# Nanobody substitutions against a putative Rz1 protein

The target is a putative Rz1 protein, and the sequence here may cover just one domain.

Target sequence: MLKVLTMCALSVAVSSCGNRVETRLAFPPVTDLQVDPEPPYPVEALEPGEAGAEAERKWHDEILAWGRKGWRQNARVCRWAVDLGLEVPQGYCGHE

Starting nanobody: QVQLVESGGGLVQAGDSLRLSCAASGRTDKNITEGWFRQAPGKERERVASIRTSNGYTDYADSVKGRFTISRDNAKRTLYLQMNTLKPEDTAVYYCAASYPSKPAYWGQGTQVTVSS

Predicted complex (target, then binder):
Amino acid sequence: MLKVLTMCALSVAVSSCGNRVETRLAFPPVTDLQVDPEPPYPVEALEPGEAGAEAERKWHDEILAWGRKGWRQNARVCRWAVDLGLEVPQGYCGHE
Amino acid sequence: QVQLVESGGGLVQAGDSLRLSCAASGRTDKNITEGWFRQAPGKERERVASIRTSNGYTDYADSVKGRFTISRDNAKRTLYLQMNTLKPEDTAVYYCAASYPSKPAYWGQGTQVTVSS
Repeated sequence: MLKVLTMCALSVAVSSCGNRVETRLAFPPVTDLQVDPEPPYPVEALEPGEAGAEAERKWHDEILAWGRKGWRQNARVCRWAVDLGLEVPQGYCGHE
Repeated sequence: QVQLVESGGGLVQAGDSLRLSCAASGRTDKNITEGWFRQAPGKERERVASIRTSNGYTDYADSVKGRFTISRDNAKRTLYLQMNTLKPEDTAVYYCAASYPSKPAYWGQGTQVTVSS
């Protein structure tokens, strides 16, 4: 029978391809590891009246932005790990 | 917890200068906001000046811009208010305040500044 030997030989040759070890990529991008400090509660918010209320609203917006940035960084680190071969359920690293 | 102690108040004449100090002890953090407030008899406490320690951003009430300067010595944990060209309307008890992450705010007990004409 004419071609069975060739098929087995090709299967053996493919299985003998080299070992791929990518140990040099042990760290995610450094900018995704930087942790911004929590925005401090502003002393301006201690002023009575609308001036204090406005300062508190601005601080609330800063807290939300700080939190979103932190979780976006975490999502990028998650995707970096998936790119290196970590297997997780679909959507595990969040959307984007 | 944090304790704040003001010093440097006193009786001066209009046009004089004074420098207030506020020494902090206890819990430390590099990302706080600090400020000076004042309260004259019969009036609400008002903000005079503020500083954010992380970036040095400062802000001043309009009534003191150009005359007062807030600064901080981070190594000594001491907040300053340099008050130049003092006016009788600057007469008040001056308080330092500090706000820490996750919101406990701390107040000093106040120092009297009296400016006579």

The site is a proline-rich, acidic stretch of the target. A loop from P37 to P42 leads into helical V43, E44 and L46, followed by loop residues E47 and P48 and, farther along, helical E56, W59 and E62.

All structures and binding effects are computed predictions, with no experimental measurement behind them. Numbering is sequential along each chain and follows no antibody scheme. Every substitution is in the nanobody, and each design is compared with its parent, the best design up to that point.

## G35->L

G35 in CDR1 only grazes target V43. With leucine here, the design is far less likely to bind, by the model. No reliable pose emerges, possibly because there is too little room for a large side chain. The parent stays.

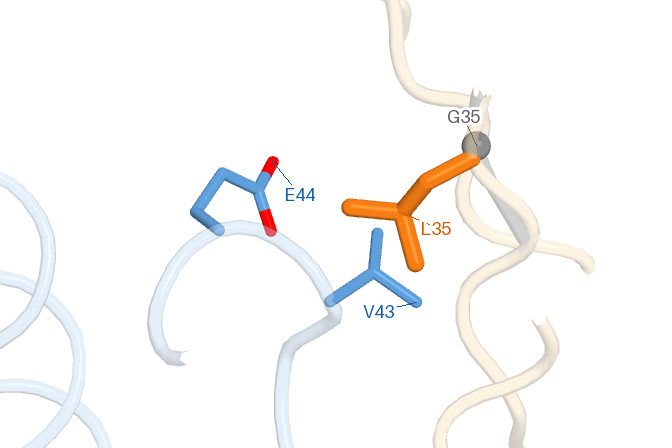
G35->L is overlaid on the parent's pose near target V43 and E44, with the old residue gray, the new one orange and the target's residues blue. Dashes in these pictures mark polar contacts in a single prediction; the description keeps to bonds found in a majority of the models.

## A97->R + S99->A + Y100->N

In CDR3, A97 lightly contacts target V43 and L46. S99 rests against target Y41 and hydrogen-bonds to its backbone, while Y100 brushes the same tyrosine. The predicted effect is negative, and the set is dropped. The model cannot place this design confidently, and no single substitution can be blamed.

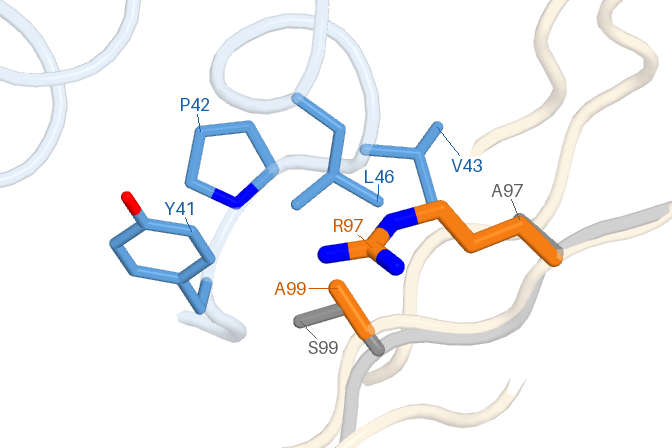
S99->A and A97->R are overlaid on the parent's pose beside target Y41, P42, V43 and L46.

## S50->R

S50 in CDR2 touches target E44 and hydrogen-bonds to it. Computed binding goes down sharply with arginine, so serine stays. Despite the complementary charge, no dependable pose is found, which suggests that arginine is too long for this spot.

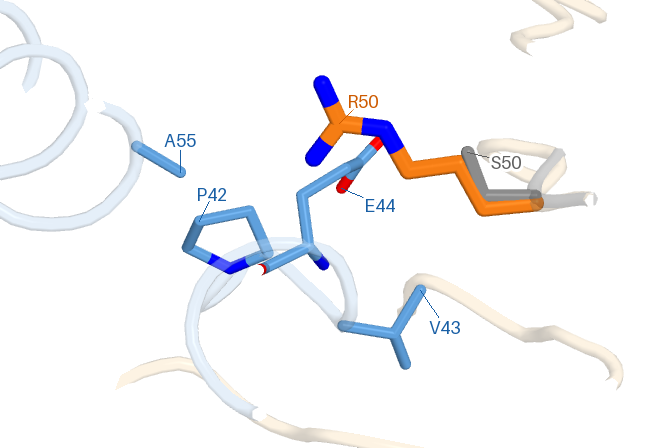
S50->R is superposed on the parent's pose among target P42, V43, E44 and A55.

## N31->V

N31 in CDR1 lies against target P37 and P40 and hydrogen-bonds to the backbone of target E38. Valine is expected to hurt badly and is not kept. The pose becomes uncertain. A nonpolar side chain that branches close to the backbone may fit this loop less well than an amide does.

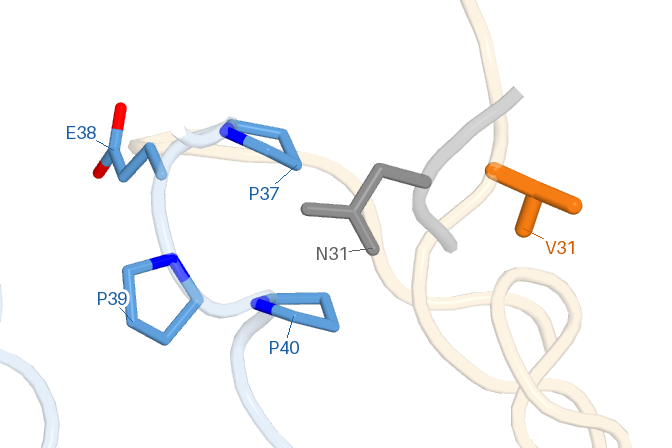
N31->V is overlaid on the parent's pose along target P37 to P40.

## S102->G

S102 in CDR3 has no stable contact with the target. Computed binding is essentially unchanged with glycine, and the parent stays. Glycine makes no lasting contact either, so the serine side chain seems dispensable.

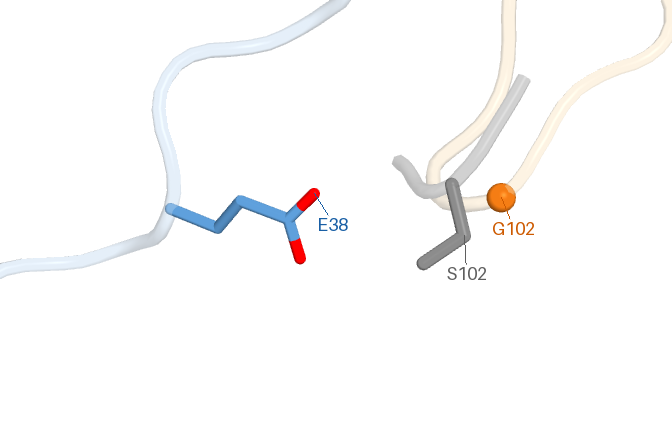
S102->G is shown with target E38.

## T33->S + S102->E + P104->R

T33 in CDR1 sits against target P40, P42 and V43 and hydrogen-bonds to the target backbone at Y41 and V43. In CDR3, S102 and P104 make no consistent contact. Together the substitutions are expected to help, and this design becomes the parent.

S33 keeps the packing and the bond to target V43 but loses the bond to Y41. E102 and R104 form no stable contacts. The contacts do not explain the gain, and the credit cannot be divided.

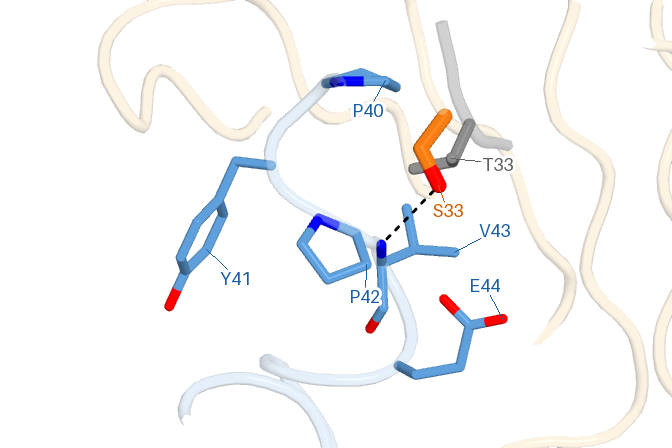
T33->S is shown against target P40 to E44.

## E34->N

E34 in CDR1 has only a glancing contact with target V43. Computed binding goes up with asparagine, which is carried forward.

N34 is just as marginal a contact, but other positions engage. Binder N31 regains contact with target P37, binder Y100 forms a backbone-to-backbone hydrogen bond with target Y41, and binder P101 meets target E38. The benefit is probably indirect, through better-seated loops or less negative charge near an acidic site.

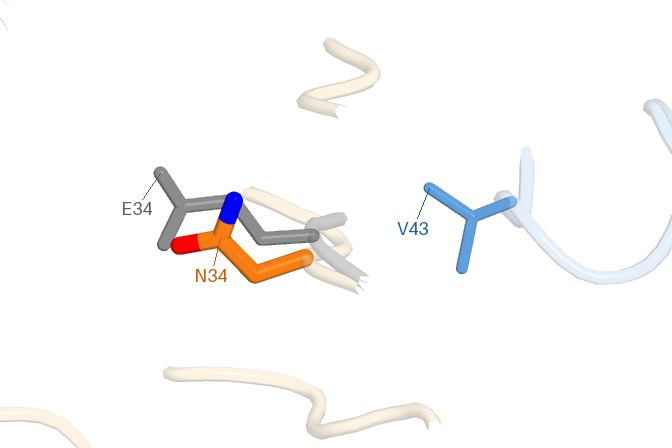
E34->N is shown beside target V43.

## S99->G

In this parent, S99 hydrogen-bonds to the backbone of target Y41 and leans on target V43. The predicted effect of glycine is positive, and it joins the parent.

G99 only skims target P40, Y41 and V43. Binder A105 now reaches target Y41, binder S33 loses contact with target P40, and binder E102 no longer sits close to the like charge of target E38. Glycine may let CDR3 settle in a way that outweighs the lost hydrogen bond.

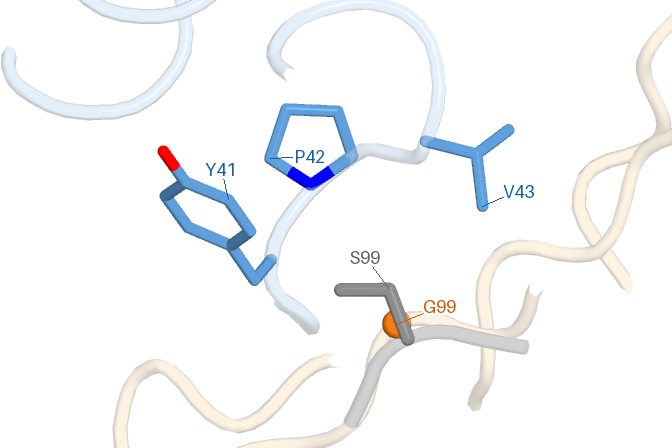
S99->G is shown with target Y41, P42 and V43.

## S50->N + A98->Y + Y100->W

S50 hydrogen-bonds to target E44, A98 in CDR3 grazes target V43, and Y100 pairs its backbone with that of target Y41. By the model, this design is less likely to bind, and it is set aside.

All those interactions survive, and N50 adds packing against target V43 and E44. However, binder A105 leaves target Y41, and binder E102 again approaches target E38. This hints that the larger side chains disturb how CDR3 sits.

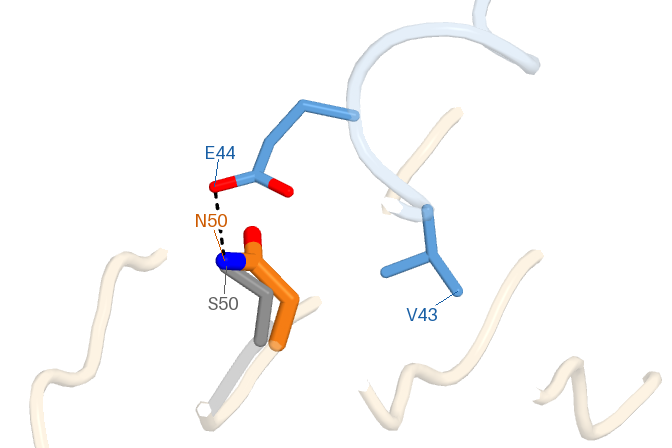
S50->N is shown beside target V43 and E44.

## N31->Q + I32->V + S50->I

N31 rests on target P37 and P40, its CDR1 neighbour I32 brushes target P40, and S50 bonds to target E44. The predicted effect is neutral, so the parent stays.

Q31 and V32 reproduce the old contacts. I50 trades the hydrogen bond for packing against target V43 and E44, while binder R47 loses its packing with target E44 and E47, and binder R52 with target P40. The gains and losses may roughly cancel.

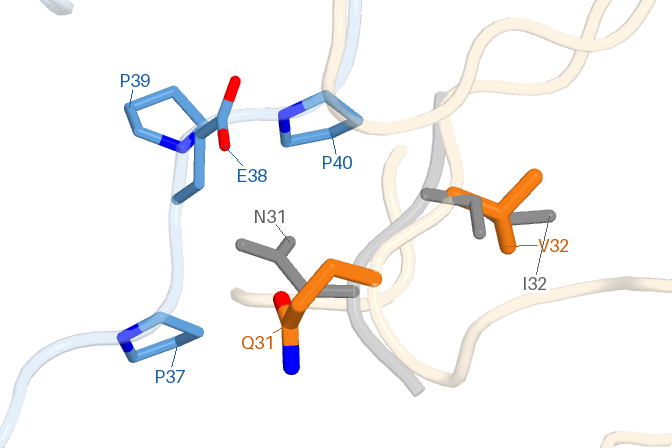
N31->Q and I32->V are shown along target P37 to P40.

## R52->K + Y100->V + K103->I

R52 in CDR2 lies against target P40 and forms a salt bridge with target E62. Y100 has its backbone bond to target Y41. K103 in CDR3 contacts target Y41 and W59 and pairs with the charge of target E56. Computed binding goes down steeply, and none of the three is kept.

K52 scarcely reaches target E62 and misses P40. V100 retains the backbone bond, and I103 retains the aromatic contacts without the salt bridge. Losing both ion pairs is a plausible cause, though the individual effects are not separated.

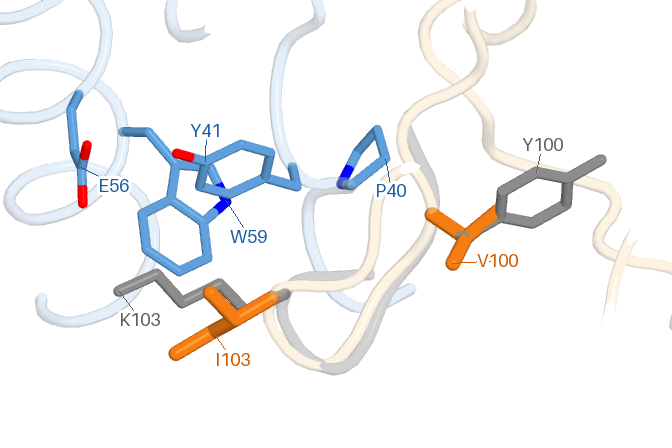
K103->I and Y100->V are shown with target P40, Y41, E56 and W59.

## S50->D + P101->V + R104->S

S50 bonds to target E44. In CDR3, P101 sits against target E38 and P40, and R104 just reaches target Y41. The design is much less likely to bind, by the model, and is discarded.

There is no trustworthy pose to interpret. Adding an acid beside target E44 while removing a positive charge could cause repulsion, and losing the proline could loosen CDR3.

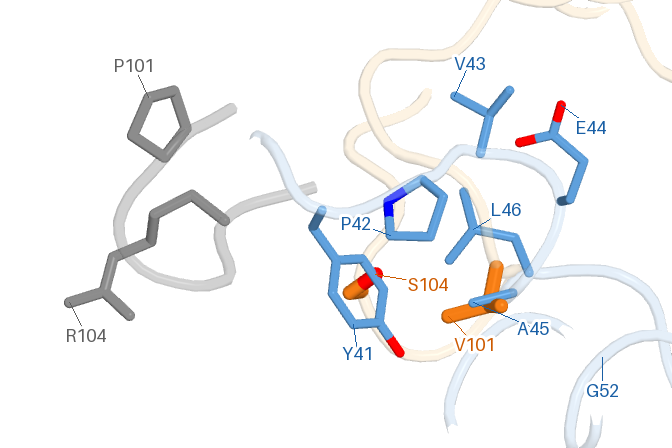
P101->V and R104->S are overlaid on the parent's pose, with target Y41 to L46 and G52 drawn.

## R52->W + P101->M + K103->N

R52 and K103 form the salt bridges to target E62 and E56. R52 also touches target P40, P101 touches target E38 and P40, and K103 touches target Y41 and W59. The combination is expected to hurt, and the parent stays.

W52 covers target P40, P42 and E44 and hydrogen-bonds to the last. M101 keeps only target E38, while N103 keeps target Y41 and W59. Binder S33 gains a bond to the backbone of target Y41 and contact with target V43. These additions apparently fail to offset the loss of the salt bridges or the proline.

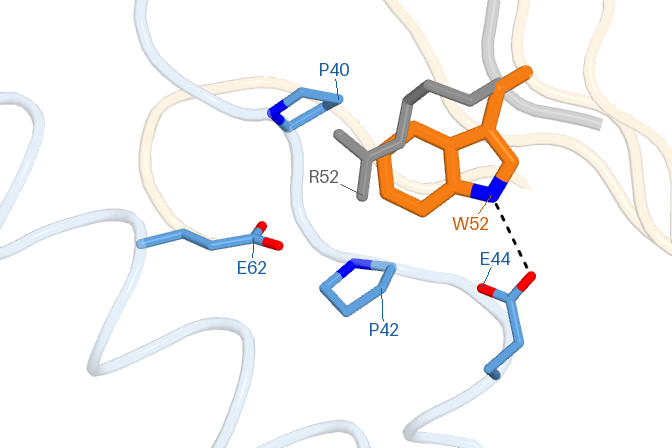
R52->W is shown with target P40, P42, E44 and E62.

## G35->F

G35 still makes only faint contact with target V43. The predicted effect of phenylalanine is strongly negative, so glycine remains. As with leucine, no convincing pose is found, strengthening the inference that the target needs the space glycine leaves.

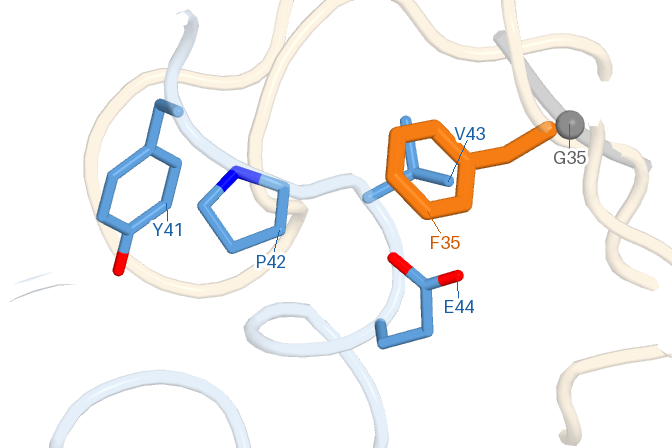
G35->F is superposed on the parent's pose near target Y41 to E44.

## K103->N

K103, which lies along target Y41 and W59 and bridges to target E56, is now changed alone. The design is about as likely to bind as its parent, by the model, and lysine is retained.

N103 touches only target W59, so the E56 salt bridge appears dispensable in this parent. The earlier decline with N103 therefore probably involves the accompanying changes at binder positions 52 or 101.

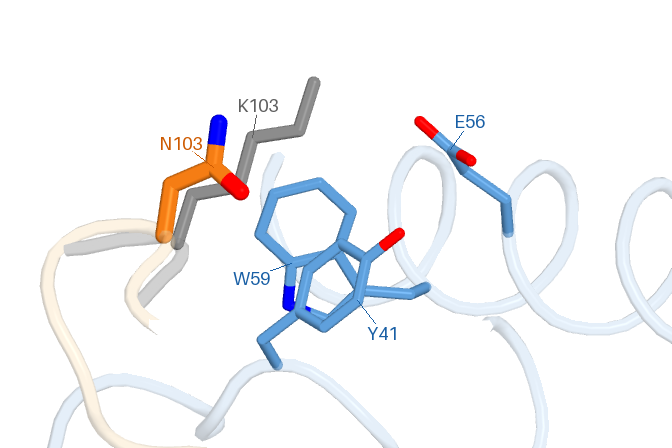
K103->N is shown with target Y41, E56 and W59.

## S50->V

Valine replaces the hydroxyl that S50 offers to target E44 with a nonpolar surface. Computed binding goes down by a large margin, and serine stays.

The nanobody adopts a different pose, with V50 against target V43 and L46. The lost hydrogen bond is an incomplete explanation, since isoleucine also lacks it and is tolerated alongside two other substitutions. Valine may instead favor a poorer way of docking.

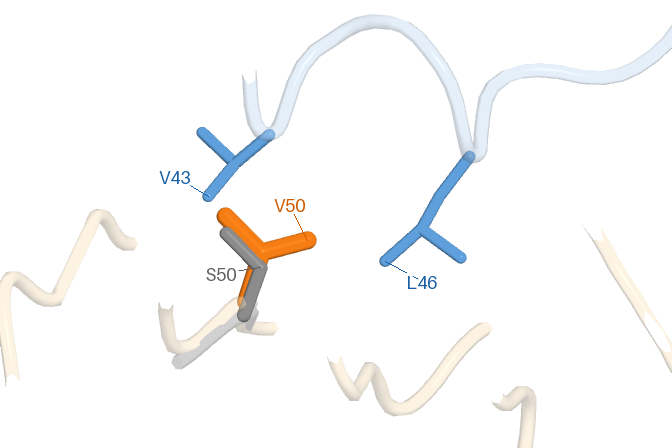
S50->V is shown near target V43 and L46, with the parent laid onto the new pose.

## T33->S + E34->N + S99->G + S102->E + P104->R

The best design overall carries these five substitutions. By the model, it is far more likely to bind than the starting nanobody, and its interface is predicted with confidence.

Final nanobody: QVQLVESGGGLVQAGDSLRLSCAASGRTDKNISNGWFRQAPGKERERVASIRTSNGYTDYADSVKGRFTISRDNAKRTLYLQMNTLKPEDTAVYYCAAGYPEKRAYWGQGTQVTVSS

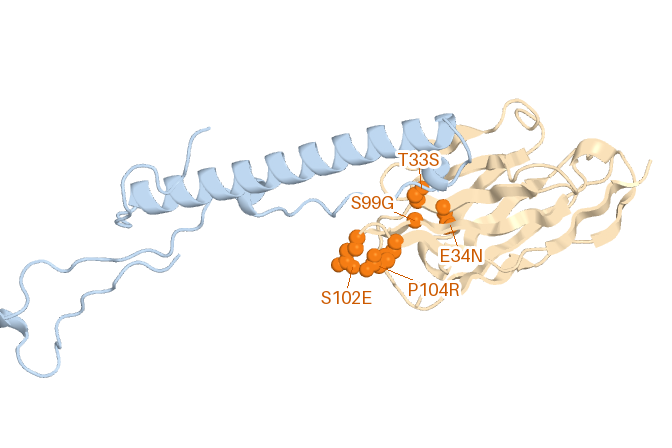
The whole final complex is shown with the target pale blue, the nanobody pale orange and the side chains that differ from the start as orange spheres.

## What this target wants from a binder

The predictions favor a binder that hydrogen-bonds to the target's exposed backbone, as S33 does at target V43 and Y100 at target Y41. The backbone of binder E102 also bonds to target E38. Around these bonds, binder N31, S33, R52 and P101 cover the target's loop prolines, and binder K103 and A105 meet target Y41.

The framework shares the load. Aromatic binder F37 and W107 cover target L46, with F37 also reaching target V43 and E47. Binder R47 forms a salt bridge with target E47, and the binder's own E44 touches target P48. These framework positions remain untested by substitution.

On the binder, the predictions favor glycine at 35 and 99, asparagine over glutamate at 34, an amide side chain at 31 and serine at 50. R52 and P101 look worth keeping, although that evidence comes only from combined substitutions. Position 102 appears permissive, and 103 accepts asparagine.

They disfavor bulk at 35, valine at 31, and arginine or valine at 50, and they suggest caution with acidic side chains close to target E38 or E44. Extra contacts alone do not reliably raise computed binding, which seems to depend as much on leaving the loops room to settle against the target.